Replacements in a minibinder against ribosomal protein L17

Target, ribosomal protein L17 from Lipomycetaceae (possibly one domain of it): MPSQGQAHRTLGRASGPRRALLRQLVTSLIEHDSITTTYARAKETQPLIEKLITHAKDGTVAGRKSIYGFVFNPALSMKKLYDELAVRYNDRTGGYTRLLHLEPRDRDAAPMAVLELLGGPKDLRLYLTAKAIAHAEVSGKTKLDRATALNMRKIEANMKDGKQLLREKVELMKRVYHSGRSSQDVLTDISENAKRRADDKAISKKIALRK

Starting design, a 63-residue minibinder: SKELERKLKLLYRIFKEVAKQLFGDDDDDDDDGGDDDDDDDEEFEQFVLDVFEVYVLEHYLQQ

Predicted complex (target, then binder):
């Protein structure tokens, strides 16, 4: 079972596989805006991704070479770091990520965590806050509760164009109203809908290739 | 499709935990107590579920 990061070290250390794991986690985080892993791995990944973002912000040749040598998919990862993340965090001096605790995993009770990049299009704070605001507005409330107001302030302070983006999501959430379905029914419906849309997309792709 | 359902269940569990951390009570402010706890849990579950559905539609089904 050879691994990409399993380097043979003269001192007999297993740091190669650990380094390869951390590089993969950082690469996945760049590509997907969030990763779910053990808490220990997330804590080790957090300073690494923040260092790479700082390198992208600085724009130096040395920084660029450091990023290139670290990530596993440099074509996509470099583009995202320089075109999106460096710009997104231009006004920050660190603190580009959020680390969230999860319940232990079933098979070995390992402490789990989500590590996510702040302010991206998949930011969970944004979506949850937008729903809470949408519910308050539909209900005719003029005052937000403490948690909603706090999260709104954090979005507006910490995200580029946060106020506009939050308003867009609030309006989206107003268009999606509840059916009272169970979580299992919703998950099943989503899975079936995803299958139908994937099938439709494959058919459209085949038609386009005929041209 | 069963593999997709497993992934969605994991993602939904992540949503619930994140929602608890971002919108869960800071014990000191939630002292209304009483028999309404079951209704509050259902409202929270529906809140999370509605957000989750929109999130998946926007990021996983529209692409």
């Amino acid at each position: 079972m050879p691994s990409q990061g399993q380097a043979h070290r003269t001192l007999g250390r297993a740091s190669g596989p650990r380094r390869a794991l951390l590089r993969q986690l950082v690469t996945s985080l760049i590509e997907h805006d969030s990763i779910t892993t053990t808490y220990a791995r997330a804590k080790e990944t957090q300073p690494l991704i923040e260092k790479l973002i700082t390198h992208a912000k600085d724009g130096t040749v040395a920084g660029r070479k450091s990023i290139y040598g670290f990530v596993f998919n440099p074509a996509l990862s470099m583009k995202k770091l320089y075109d999106e993340l460096a710009v997104r965090y231009n006004d920050r001096t660190g603190g580009y990520t959020r680390l969230l605790h999860l319940e232990p995993r079933d098979r070995d009770a390992a402490p789990m965590a989500v590590l996510e990049l702040l302010g991206g299009p998949k930011d969970l704070r944004l979506y949850l806050t937008a729903k809470a605001i949408a519910h308050a507005e539909v209900s005719g409330k003029t005052k937000l509760d403490r948690a909603t107001a706090l999260n709104m302030r954090k979005i507006e302070a910490n995200m580029k164009d946060g106020k506009q983006l939050l308003r867009e999501k609030v309006e989206l959430m107003k268009r999606v109203y509840h059916s009272g379905r169970s979580s299992q029914d919703v998950l099943t419906d989503i899975s079936e809908n995803a299958k139908r849309r994937a099938d439709d997309k494959a058919i459209s792709k085949k038609i386009a290739l005929r041209k | 499709s069963k593999e997709l359902e497993r992934k969605l269940k994991l993602l939904y569990r992540i949503f619930k935990e994140v929602a608890k951390q971002l919108f869960g009570d800071d014990d000191d402010d939630d002292d209304d107590g009483g028999d309404d706890d079951d209704d509050d849990d259902e409202e929270f579950e529906q809140f999370v579920l509605d957000v989750f559905e929109v999130y998946v539609l926007e990021h996983y089904l529209q692409q």

The site was largely helical. It included the target's L124, Y127, L128 and K131, a strand running from R98 to L102, and further helical stretches bearing K169 to V176 and S183 to K195. The binder presented two helices joined by an aspartate-rich linker. Below, residues numbered up to 63 are the binder's and higher numbers are the target's.

All structures and outcomes here were computed, and none was measured in an assay. Each trial was made on the baseline, the best design up to that point.

Trial 1. E17A replaced a glutamate in the first helix that lay against the target's E103, placing two negative charges close together. Versus the baseline, the variant was predicted to be about as good a binder, and the baseline was kept. A17 only grazed the target's H101 and L102. Relief of the repulsion may have been offset by lost contact, or the repulsion may have mattered little.

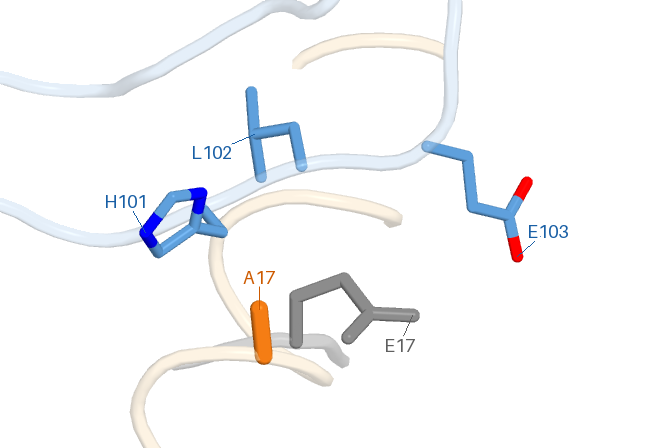
E17A beside target H101, L102 and E103, with the old side chain in gray, the new one in orange and the target's residues in blue. Dashes in these pictures mark polar contacts in a single prediction; the text follows the consensus of the predictions, so the two can differ.

Trial 2. V54F enlarged a second-helix residue that sat against the target's L172, M173 and V176. With this replacement, the baseline was expected to be roughly matched, so it stayed. F54 kept those partners and reached Y127, but the pose shifted, and the binder's Y12, F52 and E53 lost contacts with S183, L187 and V186, respectively. The hydrophobic patch apparently accepted a ring at the price of packing elsewhere.

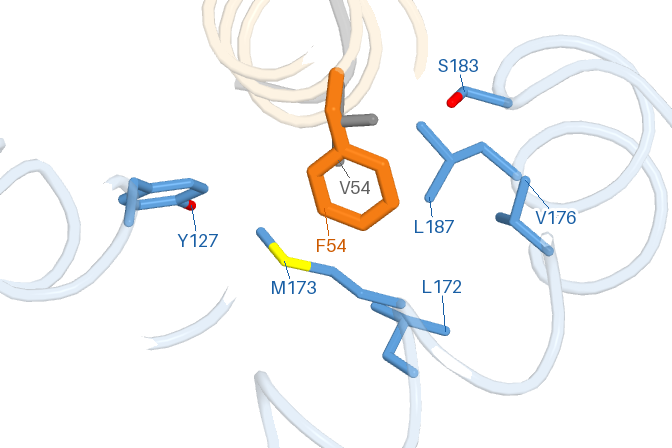
V54F with target Y127, L172, M173 and V176, the old binder laid onto the new pose.

Trial 3. A19L/L61Y changed an alanine resting on the target's L128 and a leucine in the binder's tail that touched N193 and A194, with a backbone hydrogen bond to R197. The variant was modelled as binding less strongly than the baseline and was dropped. L19 still met L128, while Y61 formed hydrogen bonds to the backbone of I190 and A194. However, the R197 bond was gone, the binder's Y55 lost its bond to the K122 backbone, and H59 no longer packed against Y127. The added bulk may have unsettled the second helix, though neither replacement could be blamed alone.

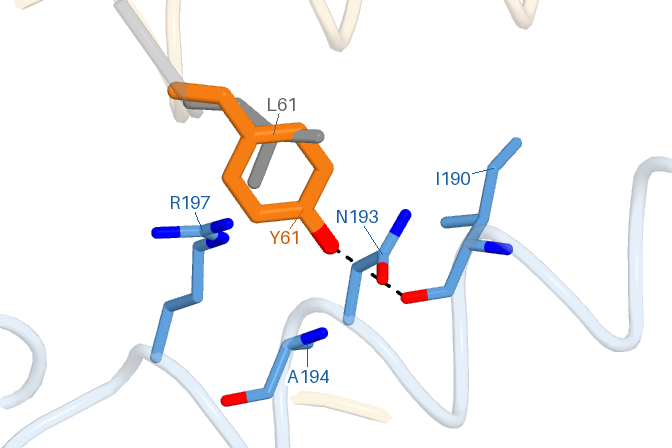
L61Y with target I190, N193, A194 and R197.

Trial 4. K9Q/F23I altered a lysine touching the target's L187 and a phenylalanine nestled among L128, T129, A147, T148 and N151. Against the baseline, the variant was probably an equally good binder by prediction, and it was not adopted. Q9 retained L187, but I23 merely brushed L128. The binder's L22 lost its backbone hydrogen bond to N151 and gained contact with L128, while L11 reached I207. These gains may have compensated, but the contacts did not clearly explain why losing the ring's packing cost so little.

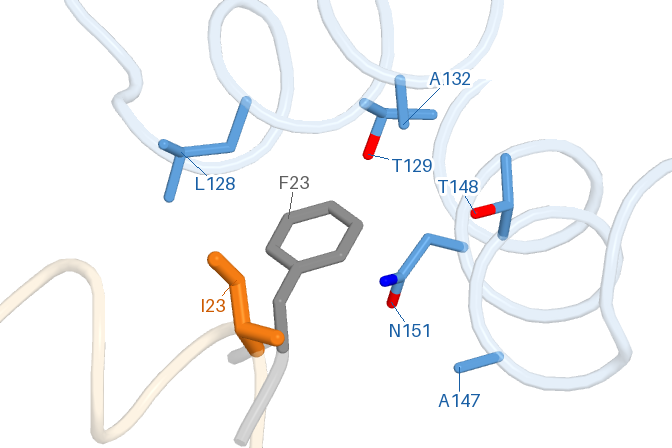
F23I with target L128, T129, A147, T148 and N151.

Trial 5. E5D/F15Y shortened a glutamate that hardly reached the target's T188 and S191, and added a hydroxyl to a ring lying against L124. The baseline was predicted to remain the better binder and was retained. The variant could not be placed reliably on the target, so its contacts were unknown. A hydroxyl might be costly to bury beside leucine, and aspartate favors helices less than glutamate does. Either could have contributed.

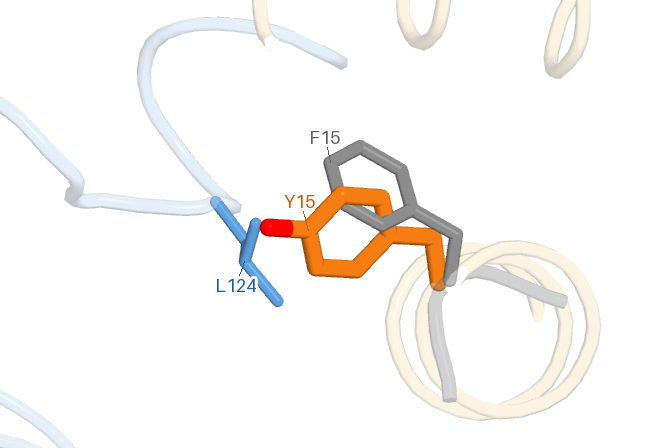
F15Y with target L124, the variant laid onto the earlier design's pose.

Trial 6. E58R reversed the charge of a second-helix glutamate that formed a salt bridge with the target's K169 and both touched and hydrogen-bonded to Y127. Computed binding was weaker than the baseline's, and the replacement was discarded. No dependable pose emerged. Arginine could not have kept the salt bridge and would have brought a positive charge toward K169, suggesting that this spot suited an acidic side chain.

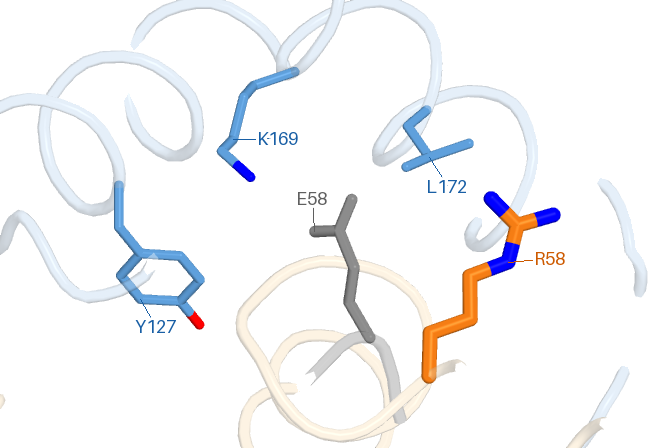
E58R with target Y127, K169 and L172.

Trial 7. L57A trimmed a second-helix leucine that had only glancing contact with the target's N193. Versus the baseline, the variant was predicted to be the stronger binder, and it became the new baseline. A57 had no consistent target contact, and the only gain was between the binder's S1 and the target's D200. The contacts did not explain the improvement. One possibility was that alanine preserved the helix while removing a hydrophobic side chain with little to bury against.

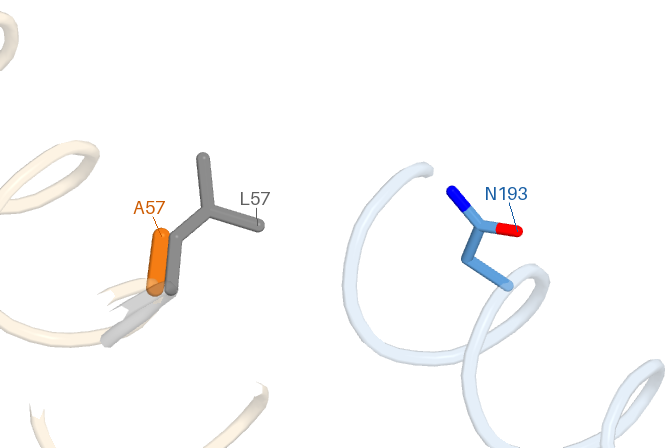
L57A with target N193.

Trial 8. E5Q removed the charge from a glutamate that, in the new baseline, hydrogen-bonded to the target's Q184 and touched S191. The variant was expected to match the baseline approximately and was not carried forward. Q5 kept S191 but lost the hydrogen bond. Neither that bond nor the negative charge seemed important, although this did not settle the effect of the shorter aspartate in trial 5.

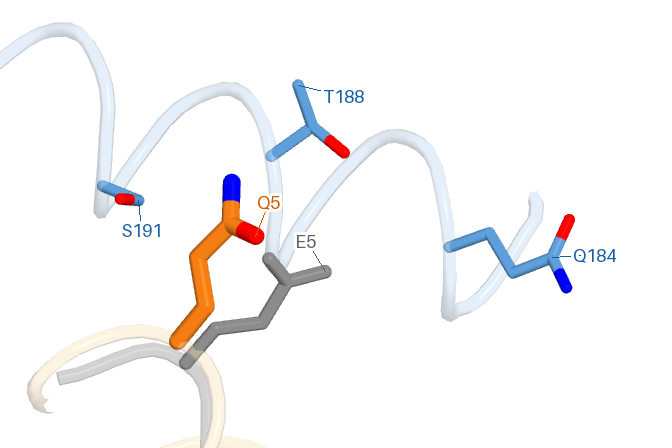
E5Q with target Q184, T188 and S191.

Trial 9. F47N/V56D put polar side chains at two second-helix positions. F47 had lain against the target's L128, K131 and A132, and V56 against I190. Predicted binding was far weaker than that of the baseline, which stood. The model found no convincing placement for the variant. Both replacements removed hydrophobic packing and introduced residues that favor helices poorly, and D56 risked burying a charge beside I190. Their shares of the loss could not be separated.

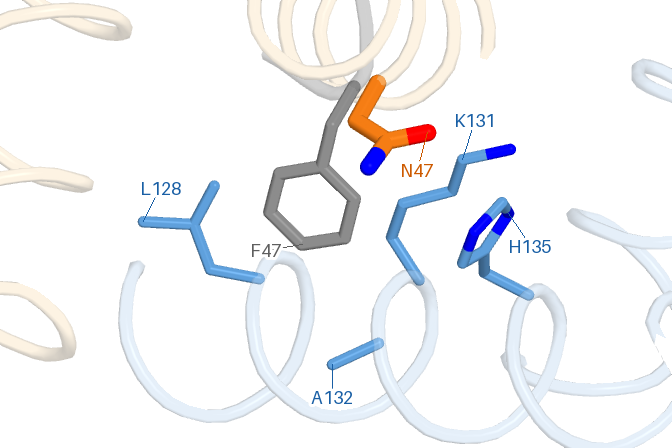
F47N with target L128, K131, A132 and H135.

Trial 10. D50L/E53P replaced two acidic residues of the second helix. D50 had formed a salt bridge with the target's K131 and touched H178, while E53 had paired with R181 and touched V186. Relative to the baseline, the variant was probably the weaker binder in the model, and it was set aside. L50 contacted K131, M173 and Y177, and P53 retained V186, but both salt bridges disappeared. The pose shifted, moving the binder's S1 and L4 off D200. Proline lacks the backbone NH that a helix needs, so distortion was as plausible a cause as the lost charges.

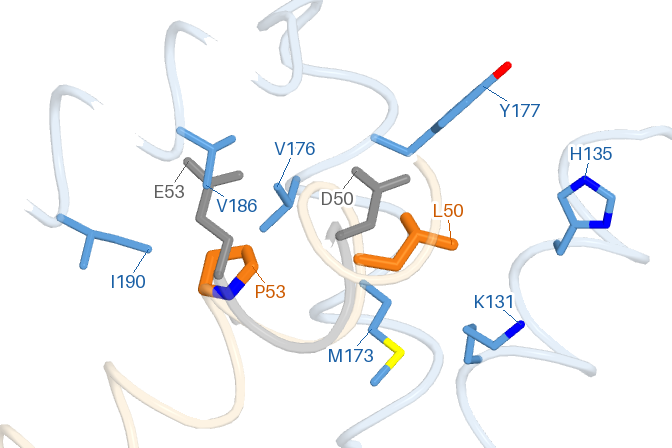
D50L/E53P with target K131, M173, Y177 and V186.

Trial 11. L4M changed a leucine near the start of the first helix that contacted the target's D200, I203 and S204. The prediction had the variant about level with the baseline, which was left unchanged. M4 lay against A194 and I203. The binder's V51 gained M173 and F52 gained I190, while S1, E5 and K7 each lost an interaction. This end of the binder seemed able to rearrange with little net effect.

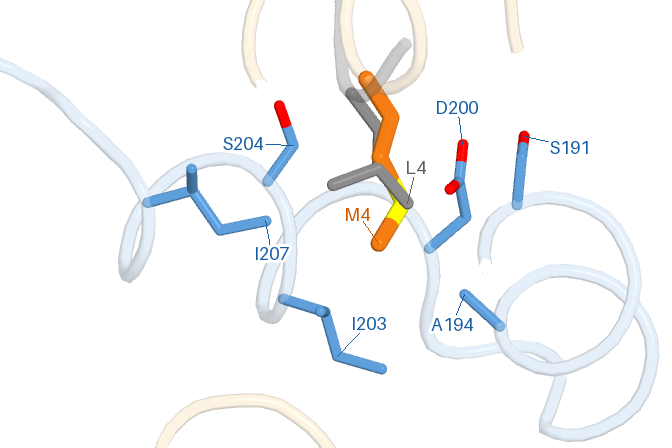
L4M with target A194, D200, I203 and S204.

Trial 12. Q63W replaced the binder's terminal glutamine, which hydrogen-bonded to the target's D199. The variant was computed to bind about as strongly as the baseline and was not kept. W63 only skimmed R197, although the binder's S1 gained interactions with K195 and D200, and V51 met M173. At a probably mobile chain end, the large ring found no pocket to fill.

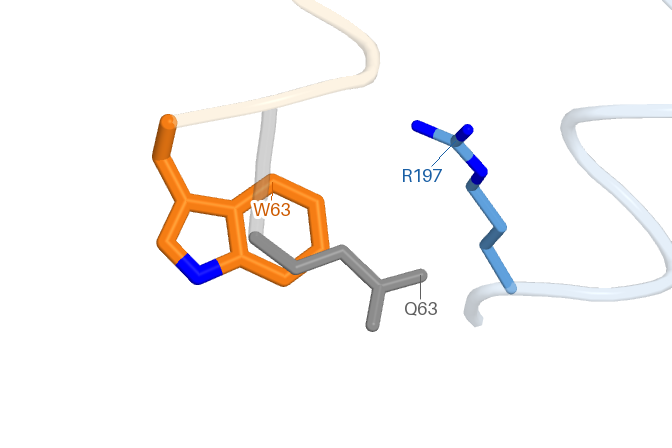
Q63W with target R197, the old binder laid onto the new pose.

Trial 13. V18A/F52W shrank a first-helix valine touching the target's L100 and L124, and enlarged a second-helix ring touching L187. Compared with the baseline, the variant was predicted to be the stronger binder, and both replacements were carried forward. A18 kept both leucines, while W52 spanned L187 and I190. The pose shifted, bringing the binder's I14 onto L124, F15 onto Y127 and L61 onto A194, as S1 and L4 left D200. Alanine may have let the first helix settle closer while tryptophan covered more hydrophobic surface, but neither was tested alone.

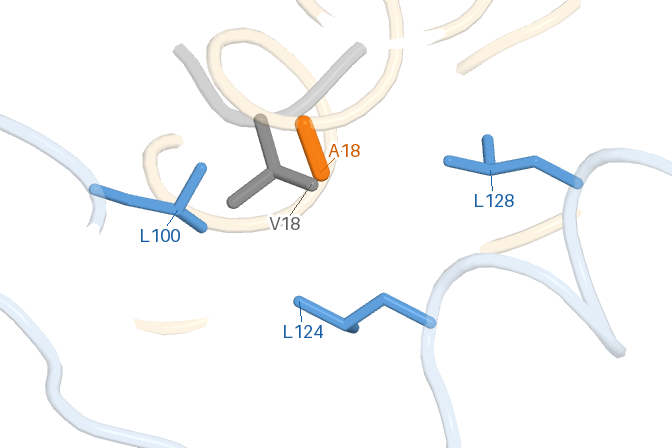
V18A with target L100, L124 and L128.

Trial 14. E53L replaced a glutamate that now lay against the target's V176, V186 and I190, without its earlier salt bridge. The baseline was expected to be more or less matched, and it remained in place. In a shifted pose, L53 contacted S183 and V186. The binder's L49 lost S183, and L61 exchanged A194 for D189. A more hydrophobic side chain here appeared to redistribute contacts without improving the fit.

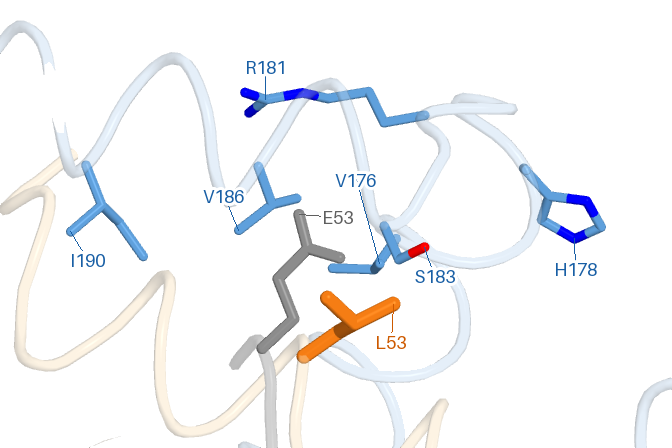
E53L with target V176, S183, V186 and I190.

Trial 15. E58W replaced the glutamate that held the target's K169 in a salt bridge, hydrogen-bonded to Y127 and touched L172. Modelled binding fell below the baseline's, and the variant was dropped. The binder adopted a different pose, with W58 against I190 and away from all three former partners. Together with E58R, this suggested that the glutamate's polar interactions helped position the second helix, a role neither larger residue could fill.

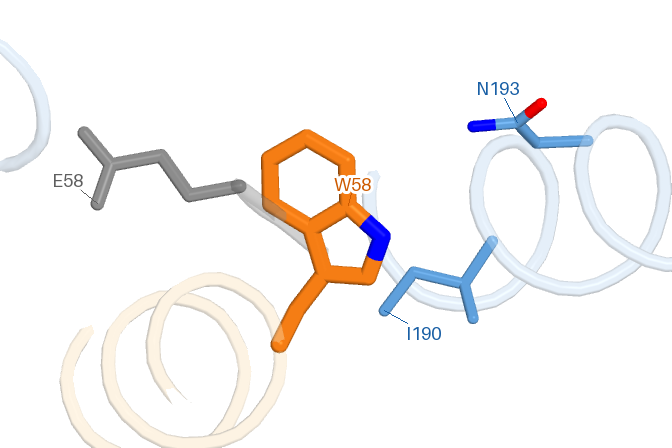
E58W with target I190 and N193, the old binder laid onto the new pose.

Trial 16. E53K reversed the charge of the glutamate beside the target's V176, V186 and I190. Versus the baseline, the variant was predicted to be a comparable binder, so the glutamate stayed. K53 made only marginal contact with V186, and the binder's L61 lost A194. Since glutamate, leucine and lysine all sit well in helices and fared alike, charge here seemed unimportant in this baseline. That pointed toward proline or D50L as the difficulty in trial 10, without distinguishing them.

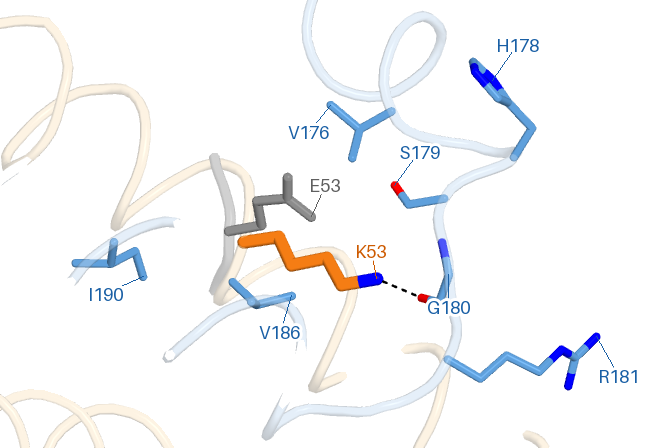
E53K with target V176, R181, V186 and I190.

Trial 17. F15I replaced the first-helix ring that contacted the target's L124, Y127 and L128. The variant was expected to outperform the baseline and took its place. I15 touched only L124, but the binder's Q21 gained a hydrogen bond to the L99 backbone, Y55 regained its bond to the K122 backbone, and V54 reached Y127. I14 lost L124, and L61 lost A194. A smaller hydrophobic side chain may have let neighboring residues seat better, which was also consistent with the poorer prediction for the variant carrying tyrosine here.

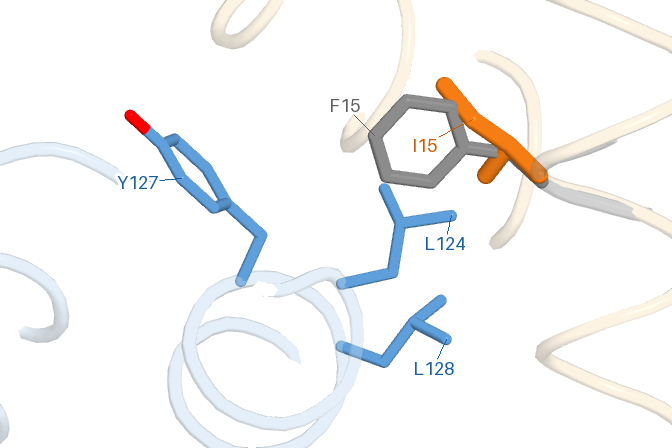
F15I with target L124, Y127 and L128.

The best design carried F15I/V18A/F52W/L57A. It was predicted to bind far better than the starting design, with a confidently modelled interface.

Final design: SKELERKLKLLYRIIKEAAKQLFGDDDDDDDDGGDDDDDDDEEFEQFVLDVWEVYVAEHYLQQ

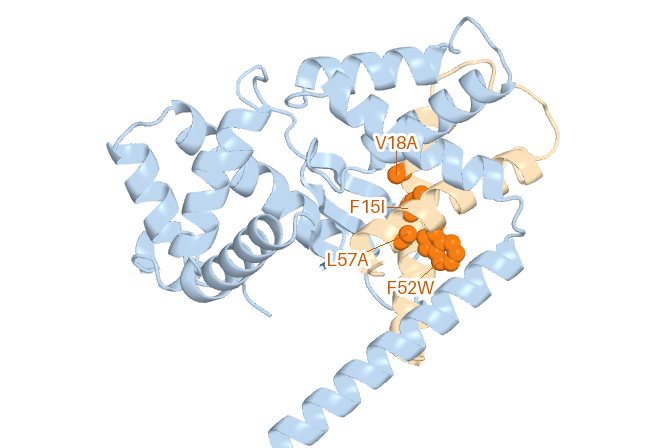
The whole final complex, with the target in pale blue, the binder in pale orange and the side chains that differ from the start as orange spheres.

Overall, the predictions favored compact hydrophobic side chains on the binder's first helix, with I15, A18 and A19 facing the target's L100, L124 and L128. On the second helix, they favored keeping F47, V51 and V54 against the surface formed by Y127, L128, K131 and L172 to V176, with W52 over L187 and I190 and a small residue at 57. The evidence for A18 and W52 was joint, and V51 was never varied. The clearest polar preference was glutamate at 58, paired with the target's K169 and Y127. The D50 salt bridge to K131 and the Y55 bond to the K122 backbone were also present in the best design, though neither was tested in isolation.

Binder positions 4, 17, 53 and 63 tolerated the single replacements tried without predicted gain, as did position 5 with glutamine and position 54 with phenylalanine. The predictions argued against arginine or tryptophan at 58 and, most strongly, against making 47 and 56 polar together. They also disfavored the pairs A19L/L61Y, E5D/F15Y and D50L/E53P, making added bulk at snug contacts, buried polar groups and proline within the second helix plausible things to avoid.